# Designing a minibinder against PqqD

The target is the bacterial pyrroloquinoline quinone biosynthesis protein PqqD: MAKEVMKLGEIVCSIDATISYRALRNQEEDFTIAKERPRLKKEVMVTEQDNGWVVYQLPDEQISIRANSVGAEIIRQCQGKKSIETIAYDLADKYDVDDDDEFLEQVKTFLNIFKTYKLI

The starting design is an 89-residue minibinder: NEERLEYYKEELKKLYKNGDDSDTKLEIVFLLIEMSKFLIEAMGDKESARPVIKEARYILDNNDNDDDDKFIVFAAEFILKFVEYILAQ

Structure prediction before any mutation:
């Protein structure tokens, strides 16, 4: 079978907008969001696809992020009630990841992408 | 399409000329990912995209990353895996 098999707990996404390396690099000061309680903005359109993939779109900005099931589960928990640390460690346990602290950094990165493109 | 592809090629040429420091290599990785997505999505050319993504993976896996680069390296990994997934289908 030619299909790539994703490991449990892997975060995979696509950003359907021109990605600027410098735009992402210049958002480094946002890395301290681990204790924030992130909330997906109400105006974000959410479209569920097959195999647990979800598309997140801002109607006015031509920005679309597609995430696999792990990324989608992270965003589902972004309701302003859980800290990033709580989201990350709960999901690290659910997926039985090898390195909880690395997974936390990956969750922070994923959420900072959403913050960079103003979905959060 | 051919103008956008030429843009990618010219920008990559500039970056490869700038040397081999970690920051420049990461910028090359992101540009290779963008080029590969353009080849797949706009031009329907998965076969040309395969070596582009293989180059991006090689650079990312062999770059000397320091702790300050964790965010950008994880971001690159997420979006590179997306294209690798698409090409494996």
């Amino acid at each position: 079978m030619a299909k790539e098999v994703m490991k449990l707990g892997e975060i995979v996404c696509s950003i359907d907008a021109t990605i600027s390396y410098r735009a992402l690099r210049n958002q480094e000061e946002d890395f301290t969001i681990a204790k924030e309680r992130p909330r997906l903005k109400k105006e974000v359109m959410v479209t569920e696809q097959d195999n647990g993939w979800v598309v997140y779109q801002l109607p006015d900005e031509q920005i679309s992020i597609r995430a696999n099931s792990v990324g989608a589960e992270i965003i589902r928990q972004c309701q302003g009630k859980k800290s990033i640390e709580t989201i990350a460690y709960d999901l690290a346990d659910k997926y039985d990841v090898d390195d909880d602290d690395e997974f936390l950094e990956q969750v922070k990165t994923f959420l900072n992408i959403f913050k960079t493109y103003k979905l959060i | 399409n051919e103008e956008r592809l030429e843009y990618y090629k010219e920008e990559l040429k500039k970056l490869y000329k700038n040397g081999d420091d970690s920051d420049t290599k990461l910028e090359i990785v992101f540009l290779l990912i963008e080029m590969s997505k353009f080849l797949i999505e706009a031009m329907g050319d998965k076969e040309s995209a395969r070596p582009v993504i293989k180059e991006a993976r090689y650079i990312l896996d062999n770059n000397d990353n320091d702790d300050d680069d964790k965010f950008i390296v994880f971001a690159a990994e997420f979006i590179l895996k997306f294209v690798e997934y698409i090409l494996a289908q």

Binder helix 4 lies across the target's I11–I15 stretch and the helix carrying Q106, T109, F110 and I113, reaching W53 and R66 farther along. Binder helix 2 and the start of helix 4 meet a second target helix at Y21, R22, L24 and R25. All structures and outcomes here are computed, and none comes from an assay. Each step mutates the current lead, initially the starting design, and is compared with it.

## Helix 4 and the flank around target Y21

F78Q scores far below the current lead. The phenylalanine, midway along helix 4, packs against target I11, C13, Q106, T109 and F110 and shares a backbone hydrogen bond with C13. With glutamine, no reliable binding pose emerges. A polar amide is probably a poor match for this largely nonpolar pocket.

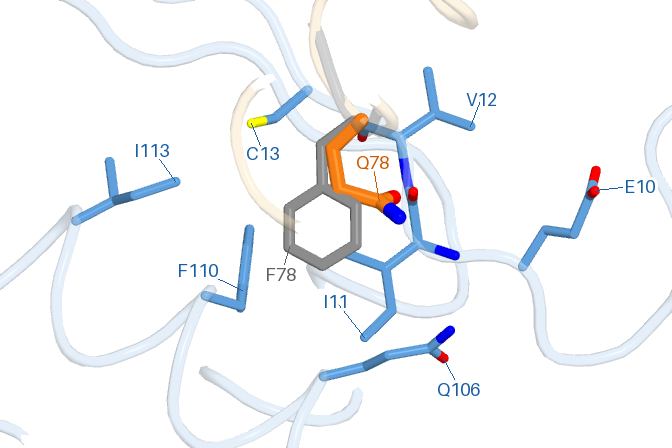
F78Q laid onto the earlier design's pose near target I11, C13 and F110, with the old side chain gray, the new one orange and target residues blue. The close-ups each come from a single predicted structure, whose polar contacts are dashed; the text goes by what most predictions agree on, which may be fewer bonds.

I72W leaves predicted binding about the same. Tryptophan covers the same target residues as isoleucine, Y21, L24 and R25, while binder D23, L26 and F30 each lose a contact on that helix. The extra bulk seems to fit without adding anything, and I72 stays.

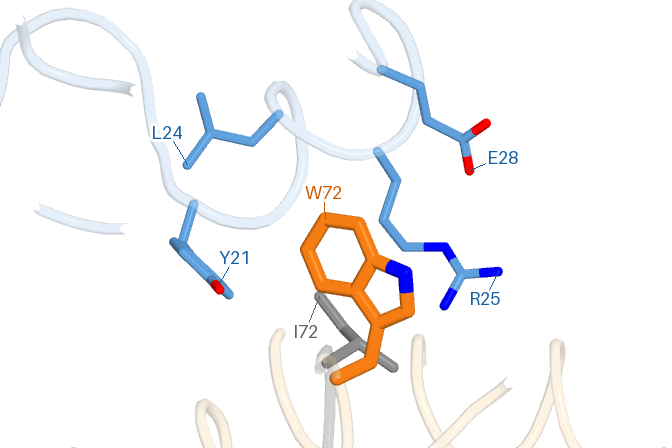
I72W beside target Y21, L24 and R25.

With E34H, the modelled interface is essentially unchanged. This helix 2 glutamate only grazes target A17 and I19, whereas histidine hydrogen-bonds to S20. A bond at the rim may gain little over bonding to water, and the mutation is not kept.

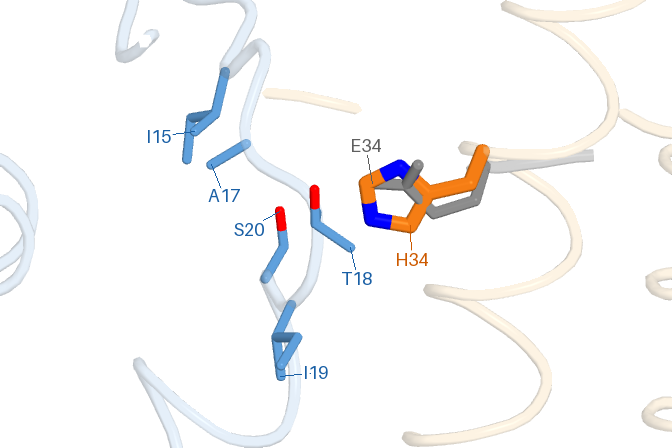
E34H near target A17, I19 and S20.

D68E scores level with the current lead. The aspartate, at the start of helix 4, has no persistent target contact, and the longer glutamate merely brushes target R25, apparently too lightly to matter.

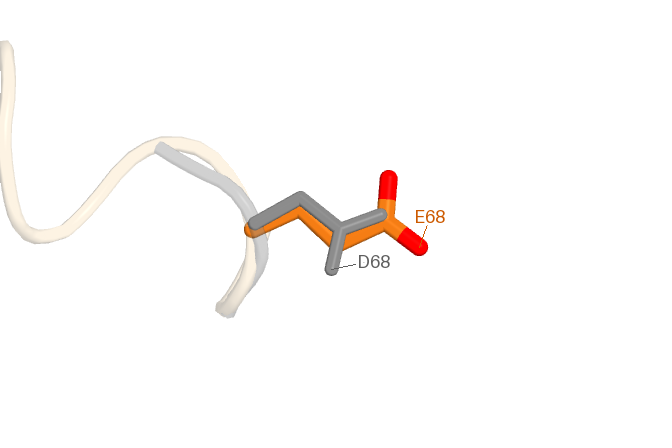
D68E, with no target residue close enough to be drawn.

## Along the length of helix 4

F78Y is predicted to destabilize the complex severely. Tyrosine retains target I11, Q106, T109 and F110, and even hydrogen-bonds to the Q106 backbone. However, both the packing and the backbone bond with C13 disappear, and binder I79 loses C13 too. The pocket likely cannot take the hydroxyl without shifting the helix away from the target strand.

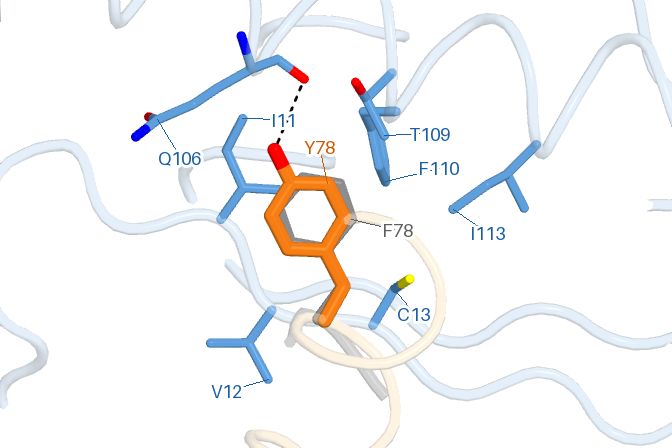
F78Y among target I11, C13, Q106 and F110.

K81H reduces predicted binding. Lysine lies along target E10 and V12 and forms a salt bridge with E10, while histidine contacts S14 instead. Binder K37 trades its bonds to target S14 and I15 for one to A17, F78 picks up I15, and D23 loses its bond to Y21. A shorter, mostly neutral side chain seems unable to hold the original arrangement, so K81 stays.

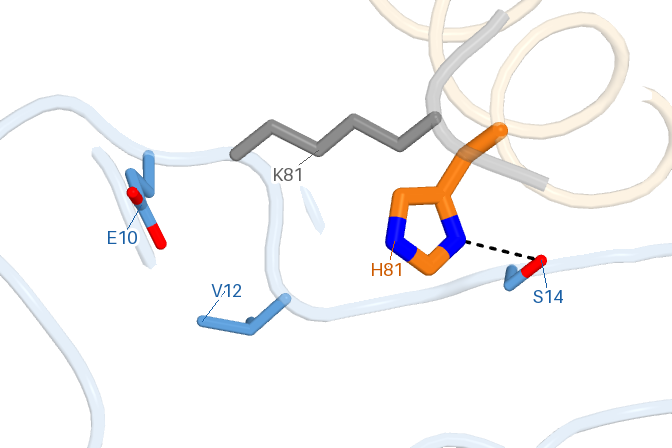
K81H near target E10, V12 and S14.

F71L makes the modelled interaction weaker. The ring bridges two target helices, touching L24 on one and T109 and N112 on the other. Leucine keeps only T109 and adds E28, and binder K37 loses its bond to target S14. Leucine is probably too small to span the gap.

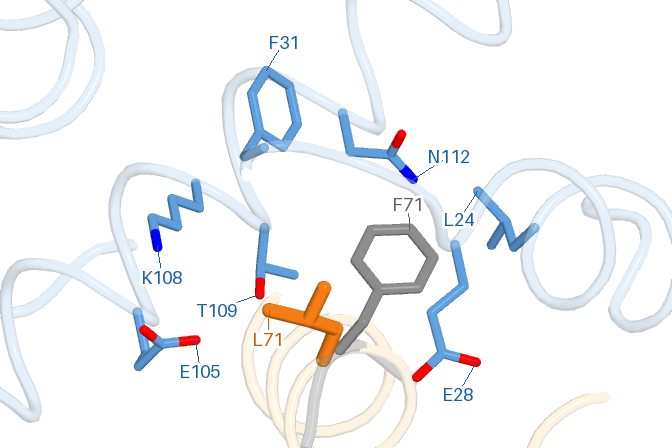
F71L among target L24, E28, T109 and N112.

I79F improves predicted binding. Isoleucine reaches only target C13 and I15, while phenylalanine keeps both and extends to I19, L24 and I113. Tying these nonpolar residues together plausibly helps, although one comparison cannot show that a ring is required. This variant becomes the current lead.

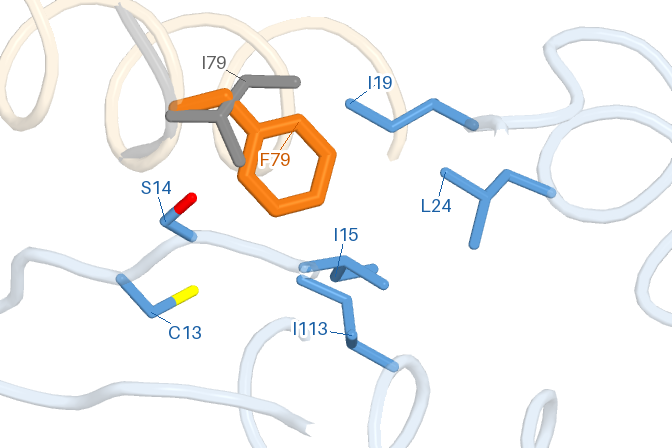
I79F among target C13, I15, I19, L24 and I113.

L87Y scores above the current lead. Neither leucine nor tyrosine, near the end of helix 4, holds a lasting contact with the target, so the contacts do not explain the gain. It is carried forward, and the current lead now has I79F + L87Y.

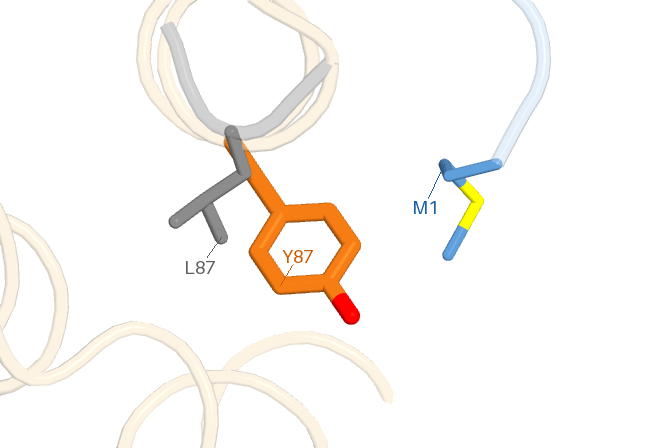
L87Y with target M1.

## Helix 2 against target Y21

After F30M, predicted binding is little changed. In the current lead, the ring packs against target I19, Y21 and L24, and methionine retains only Y21. The two lost contacts may be dispensable because binder F79 also covers them. F30 is retained.

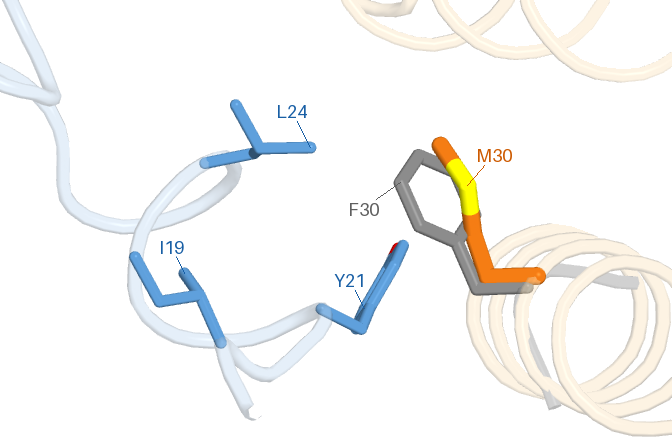
F30M beside target I19, Y21 and L24.

E27S neither improves nor weakens the modelled interface appreciably. Glutamate rests on target Y21 and pairs with R22. Serine gives up the salt bridge and hardly reaches Y21, while binder F71 gains a contact with target E28. The ion pair seems to contribute little, though E27 stays.

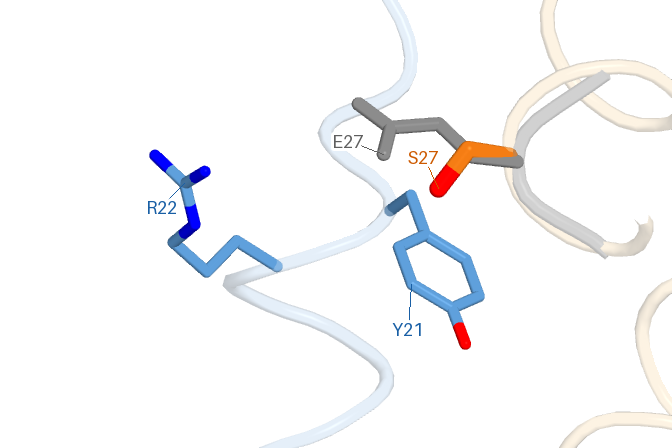
E27S next to target Y21 and R22.

## Side chains flanking the target's C13 strand

With F82L, the modelled interface deteriorates sharply. The helix 4 phenylalanine touches target V12, C13, S14, W53 and R66. Leucine loses only V12, and binder F79 gains S14, so the contacts change modestly for so large a drop. A broad, flat ring probably fits against W53 and R66 in a way that branched leucine cannot.

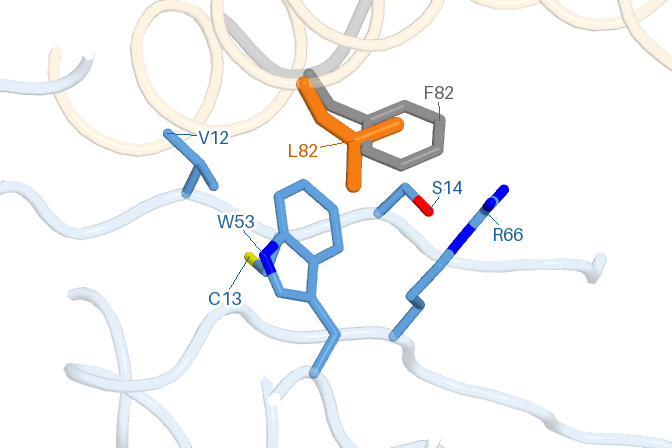
F82L among target V12, C13, S14, W53 and R66.

F78I is predicted to destabilize the complex. Isoleucine keeps target I11, C13, T109 and F110 and adds V12, but lets go of Q106 and I113. Binder F74 also loses target E102 and Q106. Being nonpolar is apparently not enough, as this short, branched side chain holds less of the target helix.

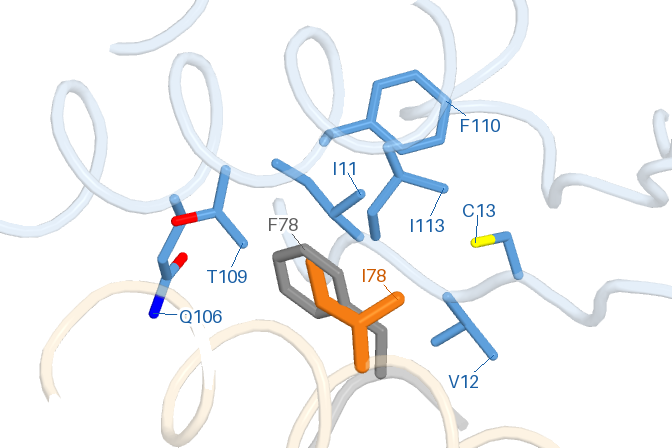
F78I among target I11, C13, Q106 and I113.

F78M scores about even with the current lead. Methionine preserves all of the ring's packing partners except target I113. Together, the variants here suggest that the pocket needs a nonpolar side chain with enough reach to touch both C13 and Q106, aromatic or not. F78 remains.

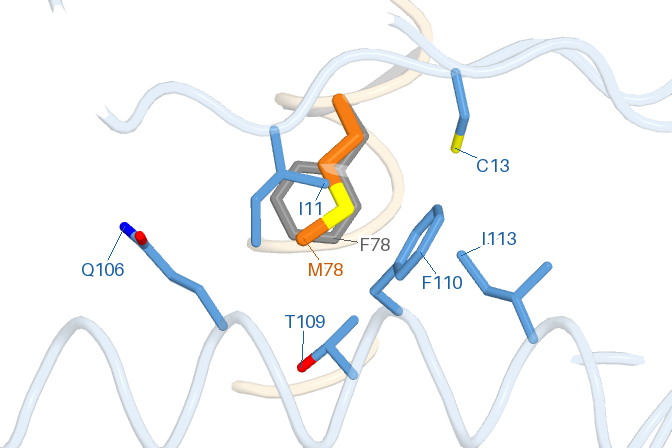
F78M among target I11, C13, Q106 and F110.

The modelled interaction gets weaker with F82R. Arginine still packs on target C13, S14 and W53, but loses V12 and brings a positive charge close to R66. Binder E41 loses its salt bridge to R66 and K37 its bond to S14, while E34 gains contacts with target T18 and I19 and F79 with S14. Repulsion is a likely cost, yet the drop is smaller than with leucine, perhaps because the flat guanidinium partly imitates a ring.

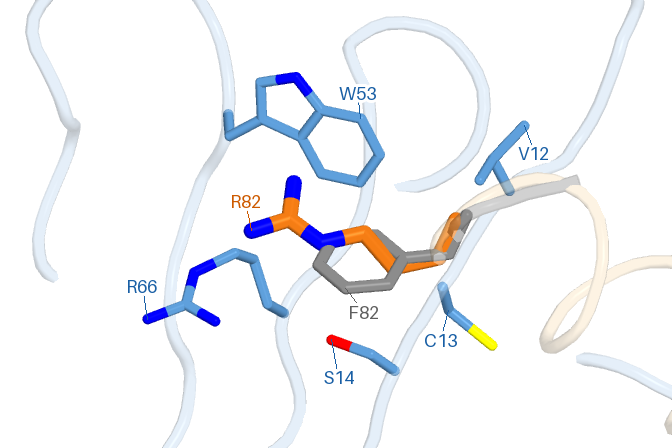
F82R near target S14, W53 and R66.

## Helix 3 and the contacts around target R25 and I15

R50E leaves predicted binding effectively unchanged. This helix 3 position has no consistent target contact with either charge, which probably explains why the reversal goes unnoticed.

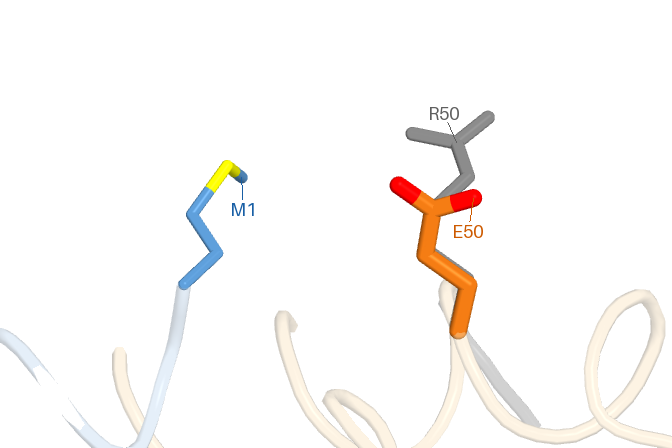
R50E with target M1.

D69N scores much like the current lead. The aspartate's salt bridge to target R25 becomes a hydrogen bond from asparagine. A neutral polar partner seems sufficient at this end of helix 4, but with no gain, D69 stays.

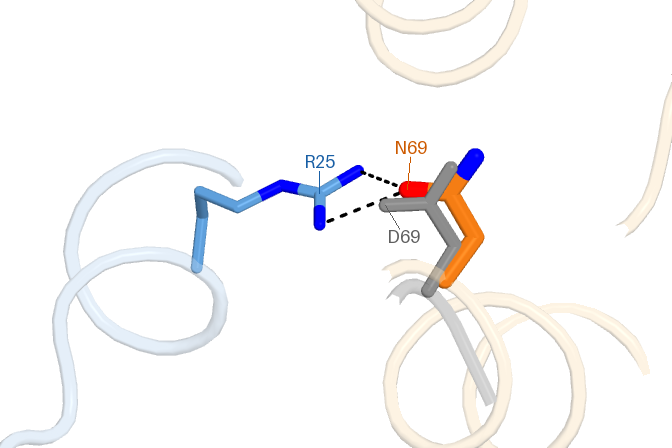
D69N beside target R25.

With F79N, the modelled interface holds roughly steady. Of the ring's five packing partners, asparagine keeps only target I15, but it also hydrogen-bonds to that residue's backbone. Binder F78 recovers its backbone bond with target C13, F71 gains I113, and F74 loses E102. Backbone bonding may make up for the lost packing, suggesting two ways to satisfy this position. F79 is kept.

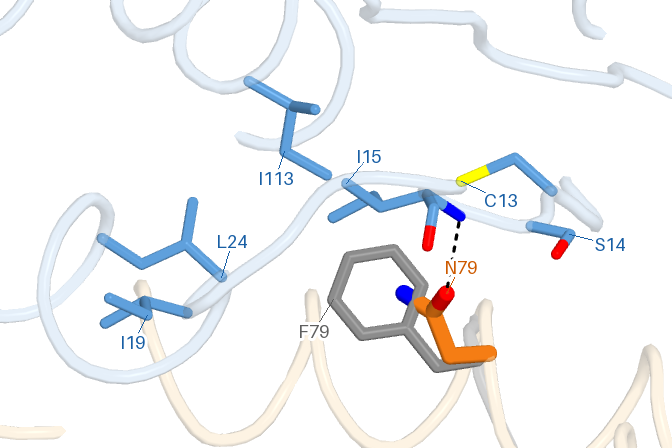
F79N near target C13, I15, I19 and L24.

L26D makes no clear difference to predicted binding. Aspartate on helix 2 still lies against target Y21, as leucine does, although binder D23 loses its hydrogen bond and packing there. This edge seems tolerant of charge, and the mutation is not adopted.

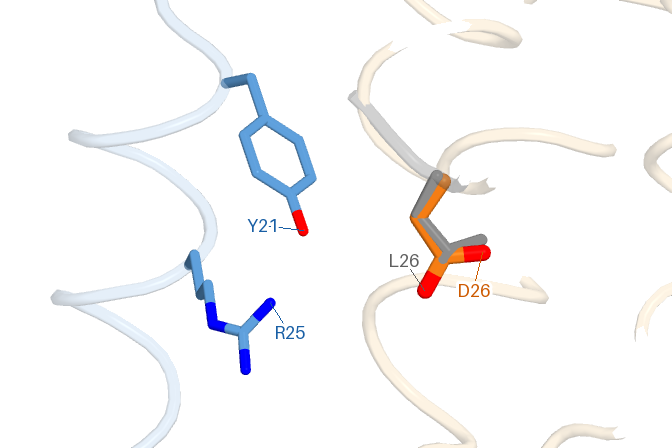
L26D beside target Y21 and R25.

## The whole interface

The best design is I79F + L87Y, which scores above the start and has a confidently predicted interface: NEERLEYYKEELKKLYKNGDDSDTKLEIVFLLIEMSKFLIEAMGDKESARPVIKEARYILDNNDNDDDDKFIVFAAEFFLKFVEYIYAQ

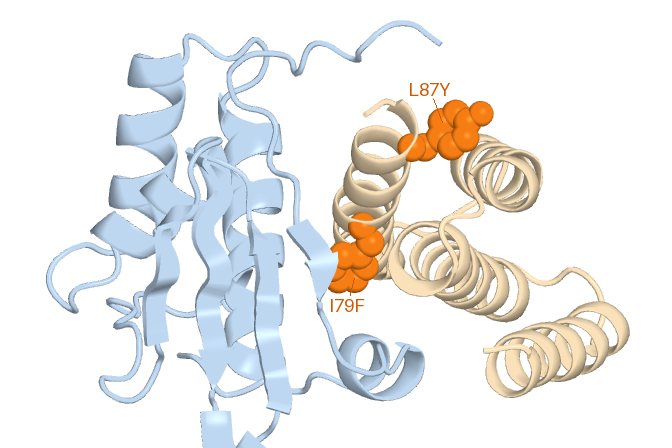
The final complex, with the target pale blue, the binder pale orange and the I79F and L87Y side chains as orange spheres.

The predictions favor an interface carried by binder helix 4. Position 78 wants a long nonpolar side chain, phenylalanine or methionine, between the target's C13 strand and Q106 helix. Phenylalanine is preferred at 82, against target W53 and R66, and at 71, beside T109 and N112. Lysine at 81 supplies a partner for target E10. At 79, phenylalanine beats isoleucine, while an asparagine bonded to the target backbone does about as well as the ring. Tyrosine is favored at 87 for reasons the contacts do not reveal.

The changes to avoid, by these predictions, are polar or short branched side chains at 78, leucine at 71 or 82, arginine at 82 next to target R66, and histidine at 81. The flank around target Y21, R22 and R25 tolerates each mutation tried at binder positions 26, 27, 30, 69 and 72, one at a time, but rewards none of them.